Side-chain swaps in a minibinder for a terminase small subunit

The target is the terminase small subunit from Caudoviricetes.

Target sequence: MASIKKAYVSIMSLLAANMDATVADIYPQVEELASAKAGGGGGKATTFHRDEDGNVVALFCAYFKRWFPVDGEVEFGKKASTQSGFNNYSKQGLSHWNKQLNDFKKAKEQLLVDIAADPSLASELQAKLDELEEQRAAIQPVEGGFDTLEELLAA

Starting binder sequence: LFEEMLGMTKRQALRRATQLAEEAAREGGPAGEEKLELIQIYLAFADEMDENALRRAQSGGDDEDAEEAFARRFPNVERMFDDWLRRR

Backbone model:
Amino acid sequence: MASIKKAYVSIMSLLAANMDATVADIYPQVEELASAKAGGGGGKATTFHRDEDGNVVALFCAYFKRWFPVDGEVEFGKKASTQSGFNNYSKQGLSHWNKQLNDFKKAKEQLLVDIAADPSLASELQAKLDELEEQRAAIQPVEGGFDTLEELLAA
Amino acid sequence: LFEEMLGMTKRQALRRATQLAEEAAREGGPAGEEKLELIQIYLAFADEMDENALRRAQSGGDDEDAEEAFARRFPNVERMFDDWLRRR
């Protein structure tokens, strides 16, 4: 059985249930399902939500792992290459990420200096690097935002 | 160098640095010192992988050829390694 992308399963199910129908009978339903997929591509399942007017009103920040209103305190930069027109990371999330990378870099540089001065520390390097990686990856707190889109929309 | 690093993850680079540190501690002397220098290259590689990920998030990434991507994304690592080879 060929692998069918999840987005097209509804169309394939419709066709399988109506194999005796004429093309004229089934075509409007296939067109409706295909059009809904095209109009709803990616947006329903991923990182943004549009209101009934088509305006983006909610965004998921990949750094904080939370949903935010588009016009709230947590800001997202514009990004023409995305379907939403916004960056997948909030500005505050990018700022935290940048600081955490700089701290990680400096801490690793210091570890190498320490080991060069005292080679007996080499046996501890992996544990220290693991600890530093946990610090680099730790999501910083943020005010606002919601764990789910549903919670955001209900607020 | 280059084929090995092209396929390497950040976790692998850090593990390699740890292995070299343990070897350097066991060997000591000039051989140990050479391995301490090599560790710097693997740590720089891990740094540049993290920095590249952030840079892509800030600006929006484009598709690139693997070799162009390596040279563009890891200019410090490539230069450090070439310098290290020349000094040996």

All structures and binding effects described here are computed predictions, not measurements.

The first candidate puts arginine in place of the binder's Ala44 and glutamine in place of Leu54, both in helix 3. Ala44 has no lasting target contact, while Leu54 rests against the target's Trp97, Asn98 and Leu101. The pair is predicted to be affinity-neutral, and the starting sequence remains the working design. The binder shifts, Gln54 meets target Leu94 and Trp97, and Arg44 lies near the like-charged target Lys105. New hydrogen bonds from binder Gln58 may offset lost packing on that tryptophan.

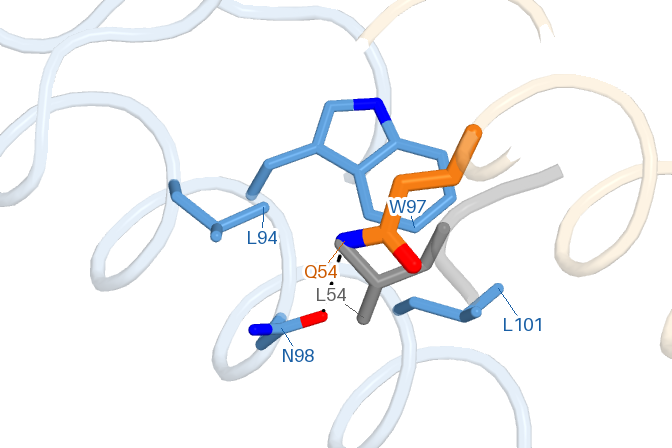
Glutamine (orange) in place of Leu54 (gray), with target Leu94, Trp97, Asn98 and Leu101 in blue. Throughout, dashed lines are the polar contacts of just the one model drawn; some don't hold up in repeat predictions, and the text doesn't count them.

The next candidate has serine in place of Thr18, a helix 2 residue that lies against target Gln126 and hydrogen-bonds to it. Versus the working design, it is predicted to be the stronger binder, and it is carried forward. Serine keeps both interactions. The binder repositions, bringing its Glu22 against target Ser123 and its Ser59 into a backbone hydrogen bond with target Lys79. Dropping a methyl group while keeping the hydroxyl may let the helix settle more comfortably.

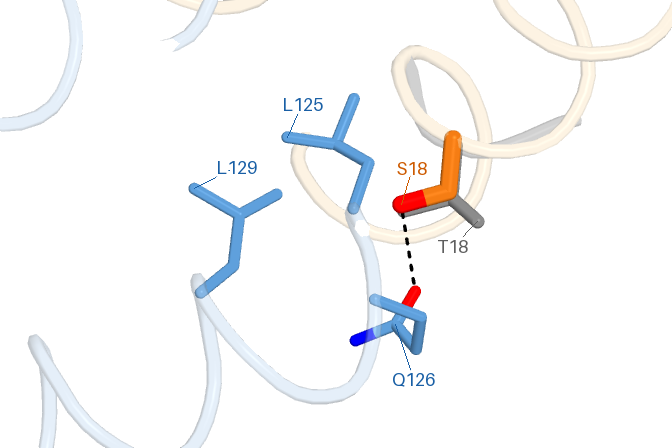
Serine in place of Thr18, with target Leu125, Gln126 and Leu129.

Tryptophan in place of Ala21 is tried with asparagine in place of Gly60. Ala21, in helix 2, sits against target Ala122, and the loop residue Gly60 grazes target Lys79. Our calculations indicate that the pair disfavors complex formation, so it is dropped. Trp21 reaches target Leu112, Ile115, Ala122 and Leu125, while Asn60 only brushes the target. However, binder Glu22, Ala25 and Leu36 lose their packing, suggesting that the bulky ring gains contacts by displacing its neighbors.

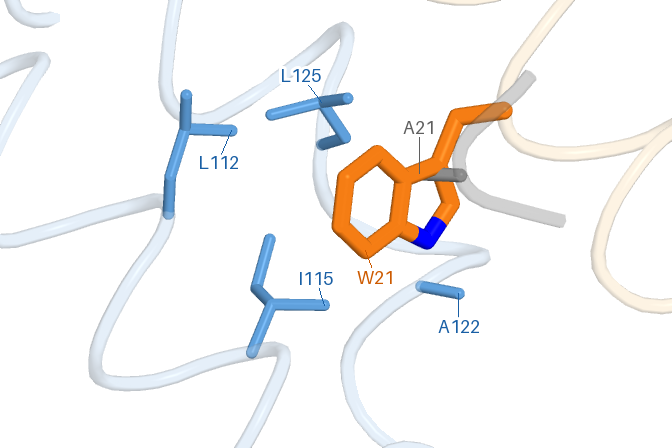
Tryptophan in place of Ala21, with target Leu112, Ile115, Ala122 and Leu125.

In helix 4, glutamate goes in place of both Asp65 and Phe70, neither of which touches the target steadily. The prediction is affinity-enhancing, and this candidate becomes the working design. Glu65 forms a salt bridge with target Lys6, Glu70 makes no steady contact, and a shift brings binder Leu43 against target Leu129. Glutamate's longer reach may help at position 65, but the gain cannot be assigned to either swap alone.

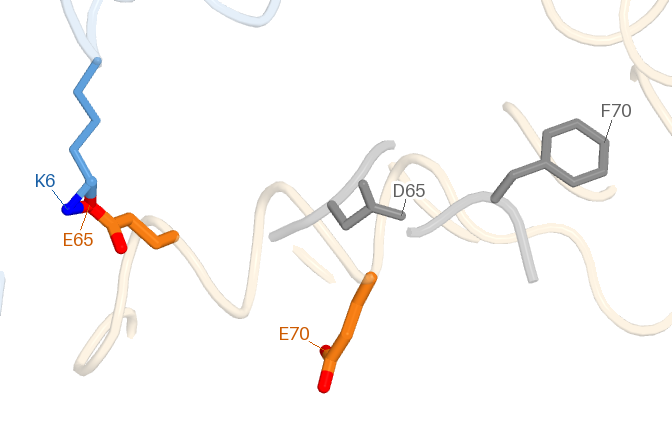
Glutamates in place of Asp65 and Phe70, with target Lys6 and the old binder overlaid on the new pose.

Another candidate combines valine in place of Leu54 with glutamate in place of Asp63. Leu54 touches target Trp97, Asn98 and Leu101, while the loop residue Asp63 has no stable partner. This variant is expected to bind about as well as the working design, which stays. Val54 loses the asparagine contact but keeps the two hydrophobic ones, apparently enough here. Glu63 remains unpaired.

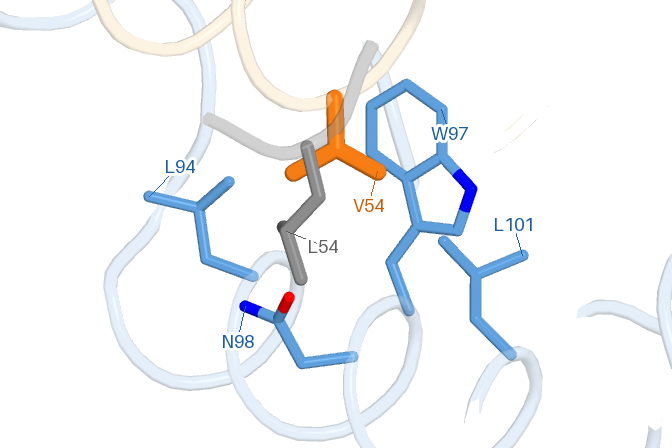
Valine in place of Leu54, with target Leu94, Trp97, Asn98 and Leu101.

Two loop swaps follow, isoleucine in place of Thr9 and alanine in place of Gly61. Thr9 has no regular contact, whereas Gly61 makes a backbone hydrogen bond with target Ser81. The calculations indicate that the pair hinders complex formation, and it is set aside. The binder moves, with Ile9 meeting target Ile11 and Val30, but the Ser81 bond and the contact of binder Leu43 with target Leu129 disappear. The loop may need glycine's flexibility, although the shift could also stem from Ile9.

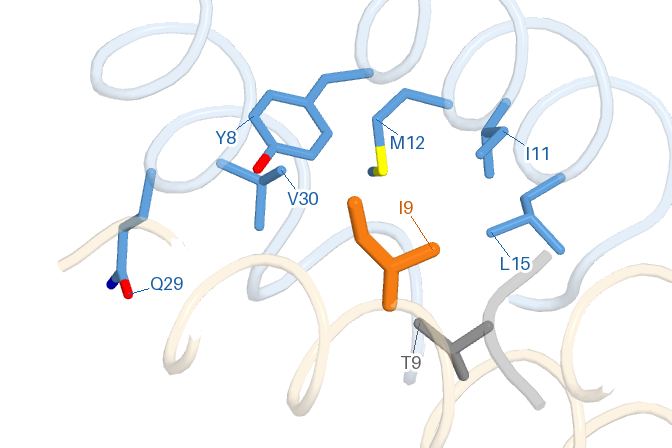
Isoleucine in place of Thr9, with target residues including Tyr8, Ile11, Met12 and Val30.

Next come glutamine in place of Asp62, a loop residue that skims target Ser81, and aspartate in place of Glu65, the partner of target Lys6. The predicted effect is affinity-neutral, leaving the working design unchanged. Gln62 lies against that serine and hydrogen-bonds to its backbone, while Asp65 loses the salt bridge. The gain and loss may cancel, or both may matter little.

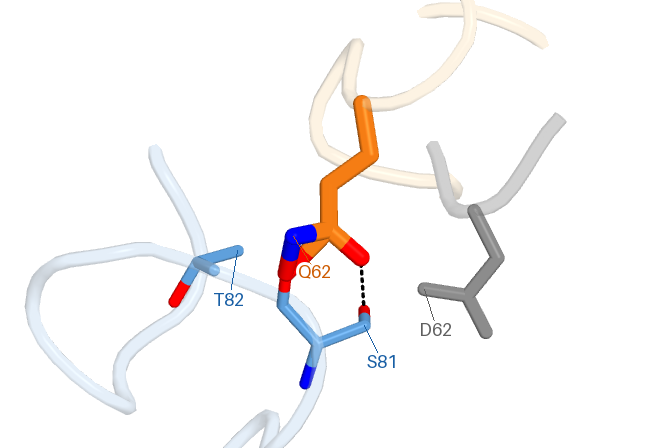
Glutamine in place of Asp62, with target Ser81 and Thr82 and the old binder overlaid on the new pose.

In helix 2, isoleucine in place of Arg15 accompanies valine in place of Ala25. Arg15 grazes target Gln126, and Ala25 rests on target Pro119. This candidate is predicted to be about as good a binder as the working design and does not replace it. Ile15 remains peripheral, and Val25 adds a contact with target Ala122. That gain may be offset nearby, since binder Ser18 loses its hydrogen bond and Ala21 and Leu36 lose packing.

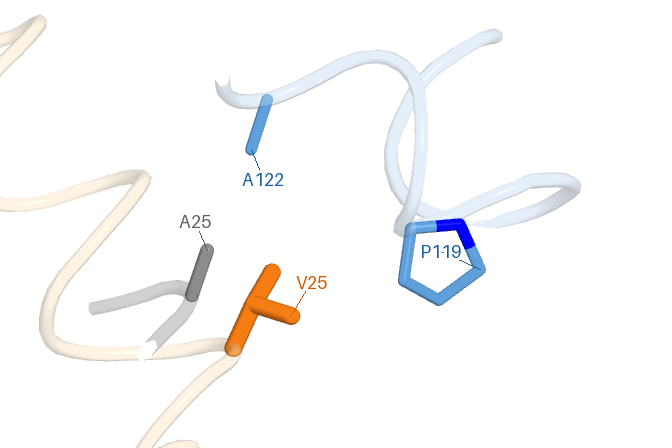
Valine in place of Ala25, with target Pro119 and Ala122.

Glutamate in place of Asp63, the unpaired loop residue, is now tested alone. Our calculations indicate a neutral effect on complex formation, and the swap is not kept. The longer side chain has the same charge and still finds no partner, which probably explains the result.

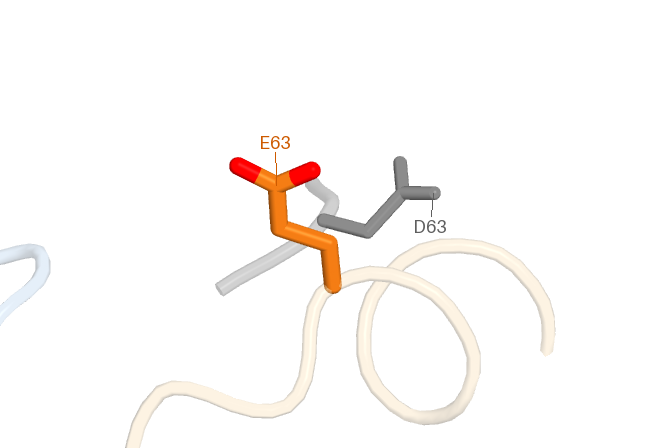
Glutamate in place of Asp63, with no target residue near enough to draw.

Proline in place of Asp50 alters a helix 3 residue that lies against target Leu101 and near the like-charged target Glu133. The prediction is strongly affinity-reducing, so Asp50 stays. No reliable bound arrangement emerges. Proline lacks the amide hydrogen needed for helical hydrogen bonding, and probably distorts the helix carrying much of the interface, outweighing any relief of charge repulsion.

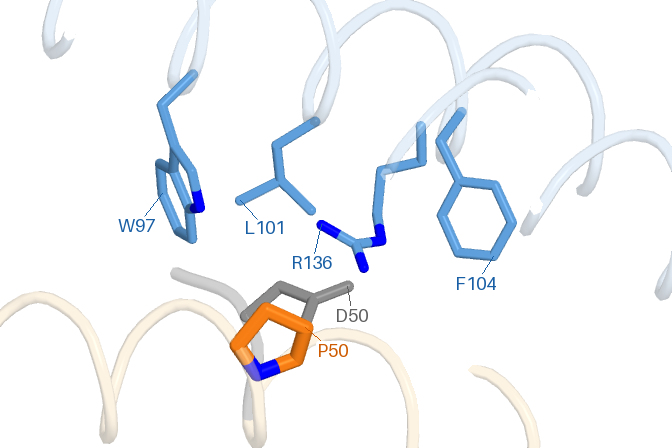
Proline in place of Asp50, with target Trp97, Leu101, Phe104 and Arg136.

Also in helix 3, valine in place of Leu36 is paired with proline in place of Arg56. Leu36 contacts target Ala116, and Arg56 brushes target Lys79. Against the working design, this is expected to be the weaker binder, and it is discarded. Val36 no longer reaches the target, Pro56 only grazes target Asn88, and binder Ala21, Gln40 and Ala53 lose packing as the complex shifts. Shortened reach, a disturbed helix or both could be responsible.

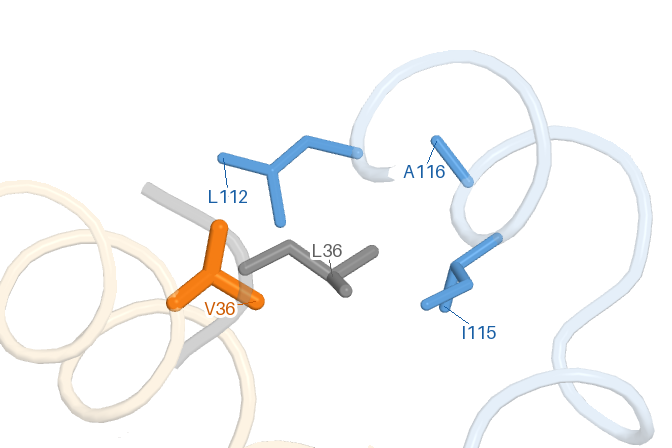
Valine in place of Leu36, with target Leu112, Ile115 and Ala116.

Valine in place of Ala66 changes a helix 4 position with no persistent target contact. The calculations show essentially no effect on complex formation, and alanine is retained. Valine also stays clear of the target, so its extra hydrophobic surface presumably has nothing to bind.

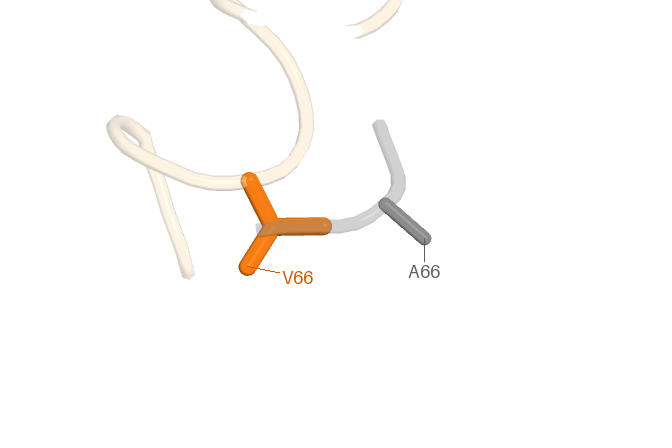
Valine in place of Ala66, with the old binder overlaid on the new pose and no target residue in range.

The following candidate has glutamine in place of Ala17, which grazes target Leu125 from helix 2, and tyrosine in place of Gly61, whose backbone bonds to target Ser81. The pair is predicted to reduce affinity sharply and is rejected. Gln17 hydrogen-bonds to target Gln126, but binder Ser18 loses its own bond there, and Tyr61 has no steady contact. Binder Lys10 and Leu14 also lose their links to target Glu133 and Leu129. Added bulk at either site may unseat helix 2.

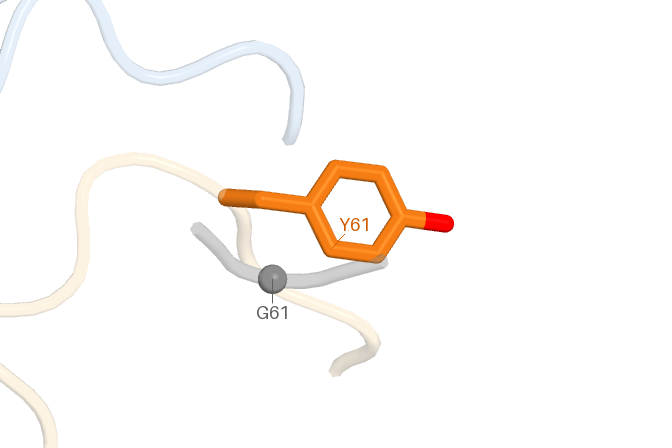
Tyrosine in place of Gly61, with the old binder overlaid on the new pose and no target residue close enough to show.

Proline in place of Leu54 returns to the residue covering target Trp97, Asn98 and Leu101. This variant is predicted to bind more weakly than the working design, so leucine stays. Pro54 touches target Tyr89 and Trp97, and binder Ala57 and Gln58 exchange several contacts for new hydrogen bonds. Since candidates with glutamine or valine here held their predicted affinity, backbone strain is a likelier cause than the loss of leucine itself.

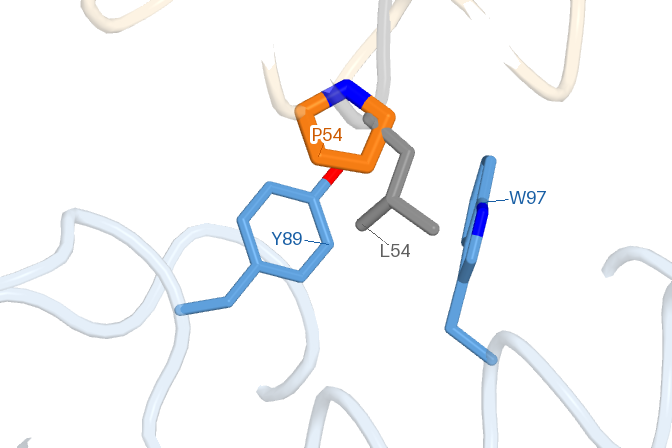
Proline in place of Leu54, with target Tyr89 and Trp97 and the old binder overlaid on the new pose.

Glutamate in place of Asp62, which skims target Ser81, is combined with aspartate in place of Glu65, which pairs with target Lys6. The calculations indicate that the pair is neutral toward complex formation, and the working design stands. Glu62 has no steady contact, while Asp65 this time makes the salt bridge. Both candidates that restore aspartate hold their predicted affinity, so the extra length of Glu65 seems inessential.

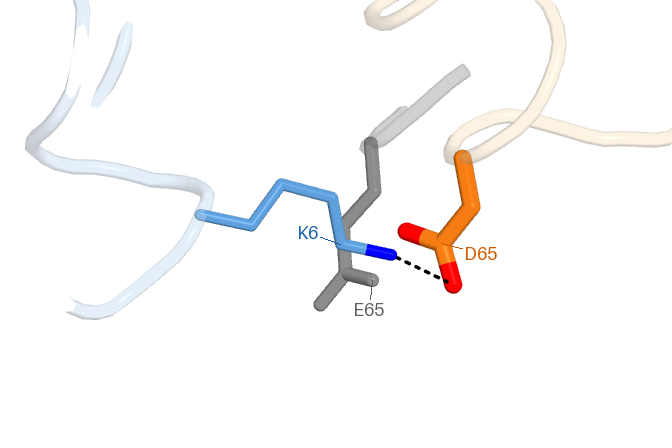
Aspartate in place of Glu65, with target Lys6.

The best design overall carries serine in place of Thr18 and glutamate in place of both Asp65 and Phe70. It is predicted to bind far better than the starting design, with a confidently modelled interface.

Final binder sequence: LFEEMLGMTKRQALRRASQLAEEAAREGGPAGEEKLELIQIYLAFADEMDENALRRAQSGGDDEEAEEAEARRFPNVERMFDDWLRRR

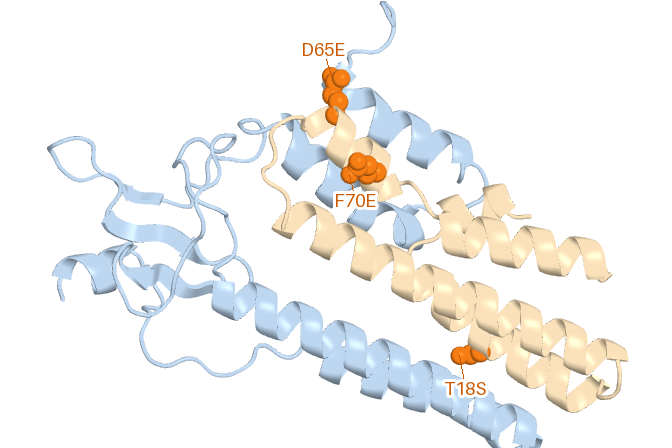
The final complex, with the target pale blue, the binder pale orange and the changed side chains as orange spheres.

Against this target, the predictions favor an interface carried by binder helices 2 and 3. In helix 2, Leu14 covers target Leu129, the small hydroxyl side chain of Ser18 bonds to target Gln126, and compact residues at 21 and 25 fit against target Ala122 and Pro119. In helix 3, Leu36, Ile39 and Leu43 supply hydrophobic packing around target Ala116, Leu112 and Leu129. Position 54, beside target Trp97, appears to accept leucine, valine or glutamine.

Complementary charges accompany this packing: binder Lys10 pairs with target Glu133, and binder Asp47, Glu51 and Glu65 pair with target Lys108, Lys105 and Lys6, respectively. The predictions argue most clearly against proline in helix 3. From paired swaps, they also caution against bulk at 17 or 21, a shorter residue at 36, and replacing Gly61. New contacts seem to offer little when they displace those already in place.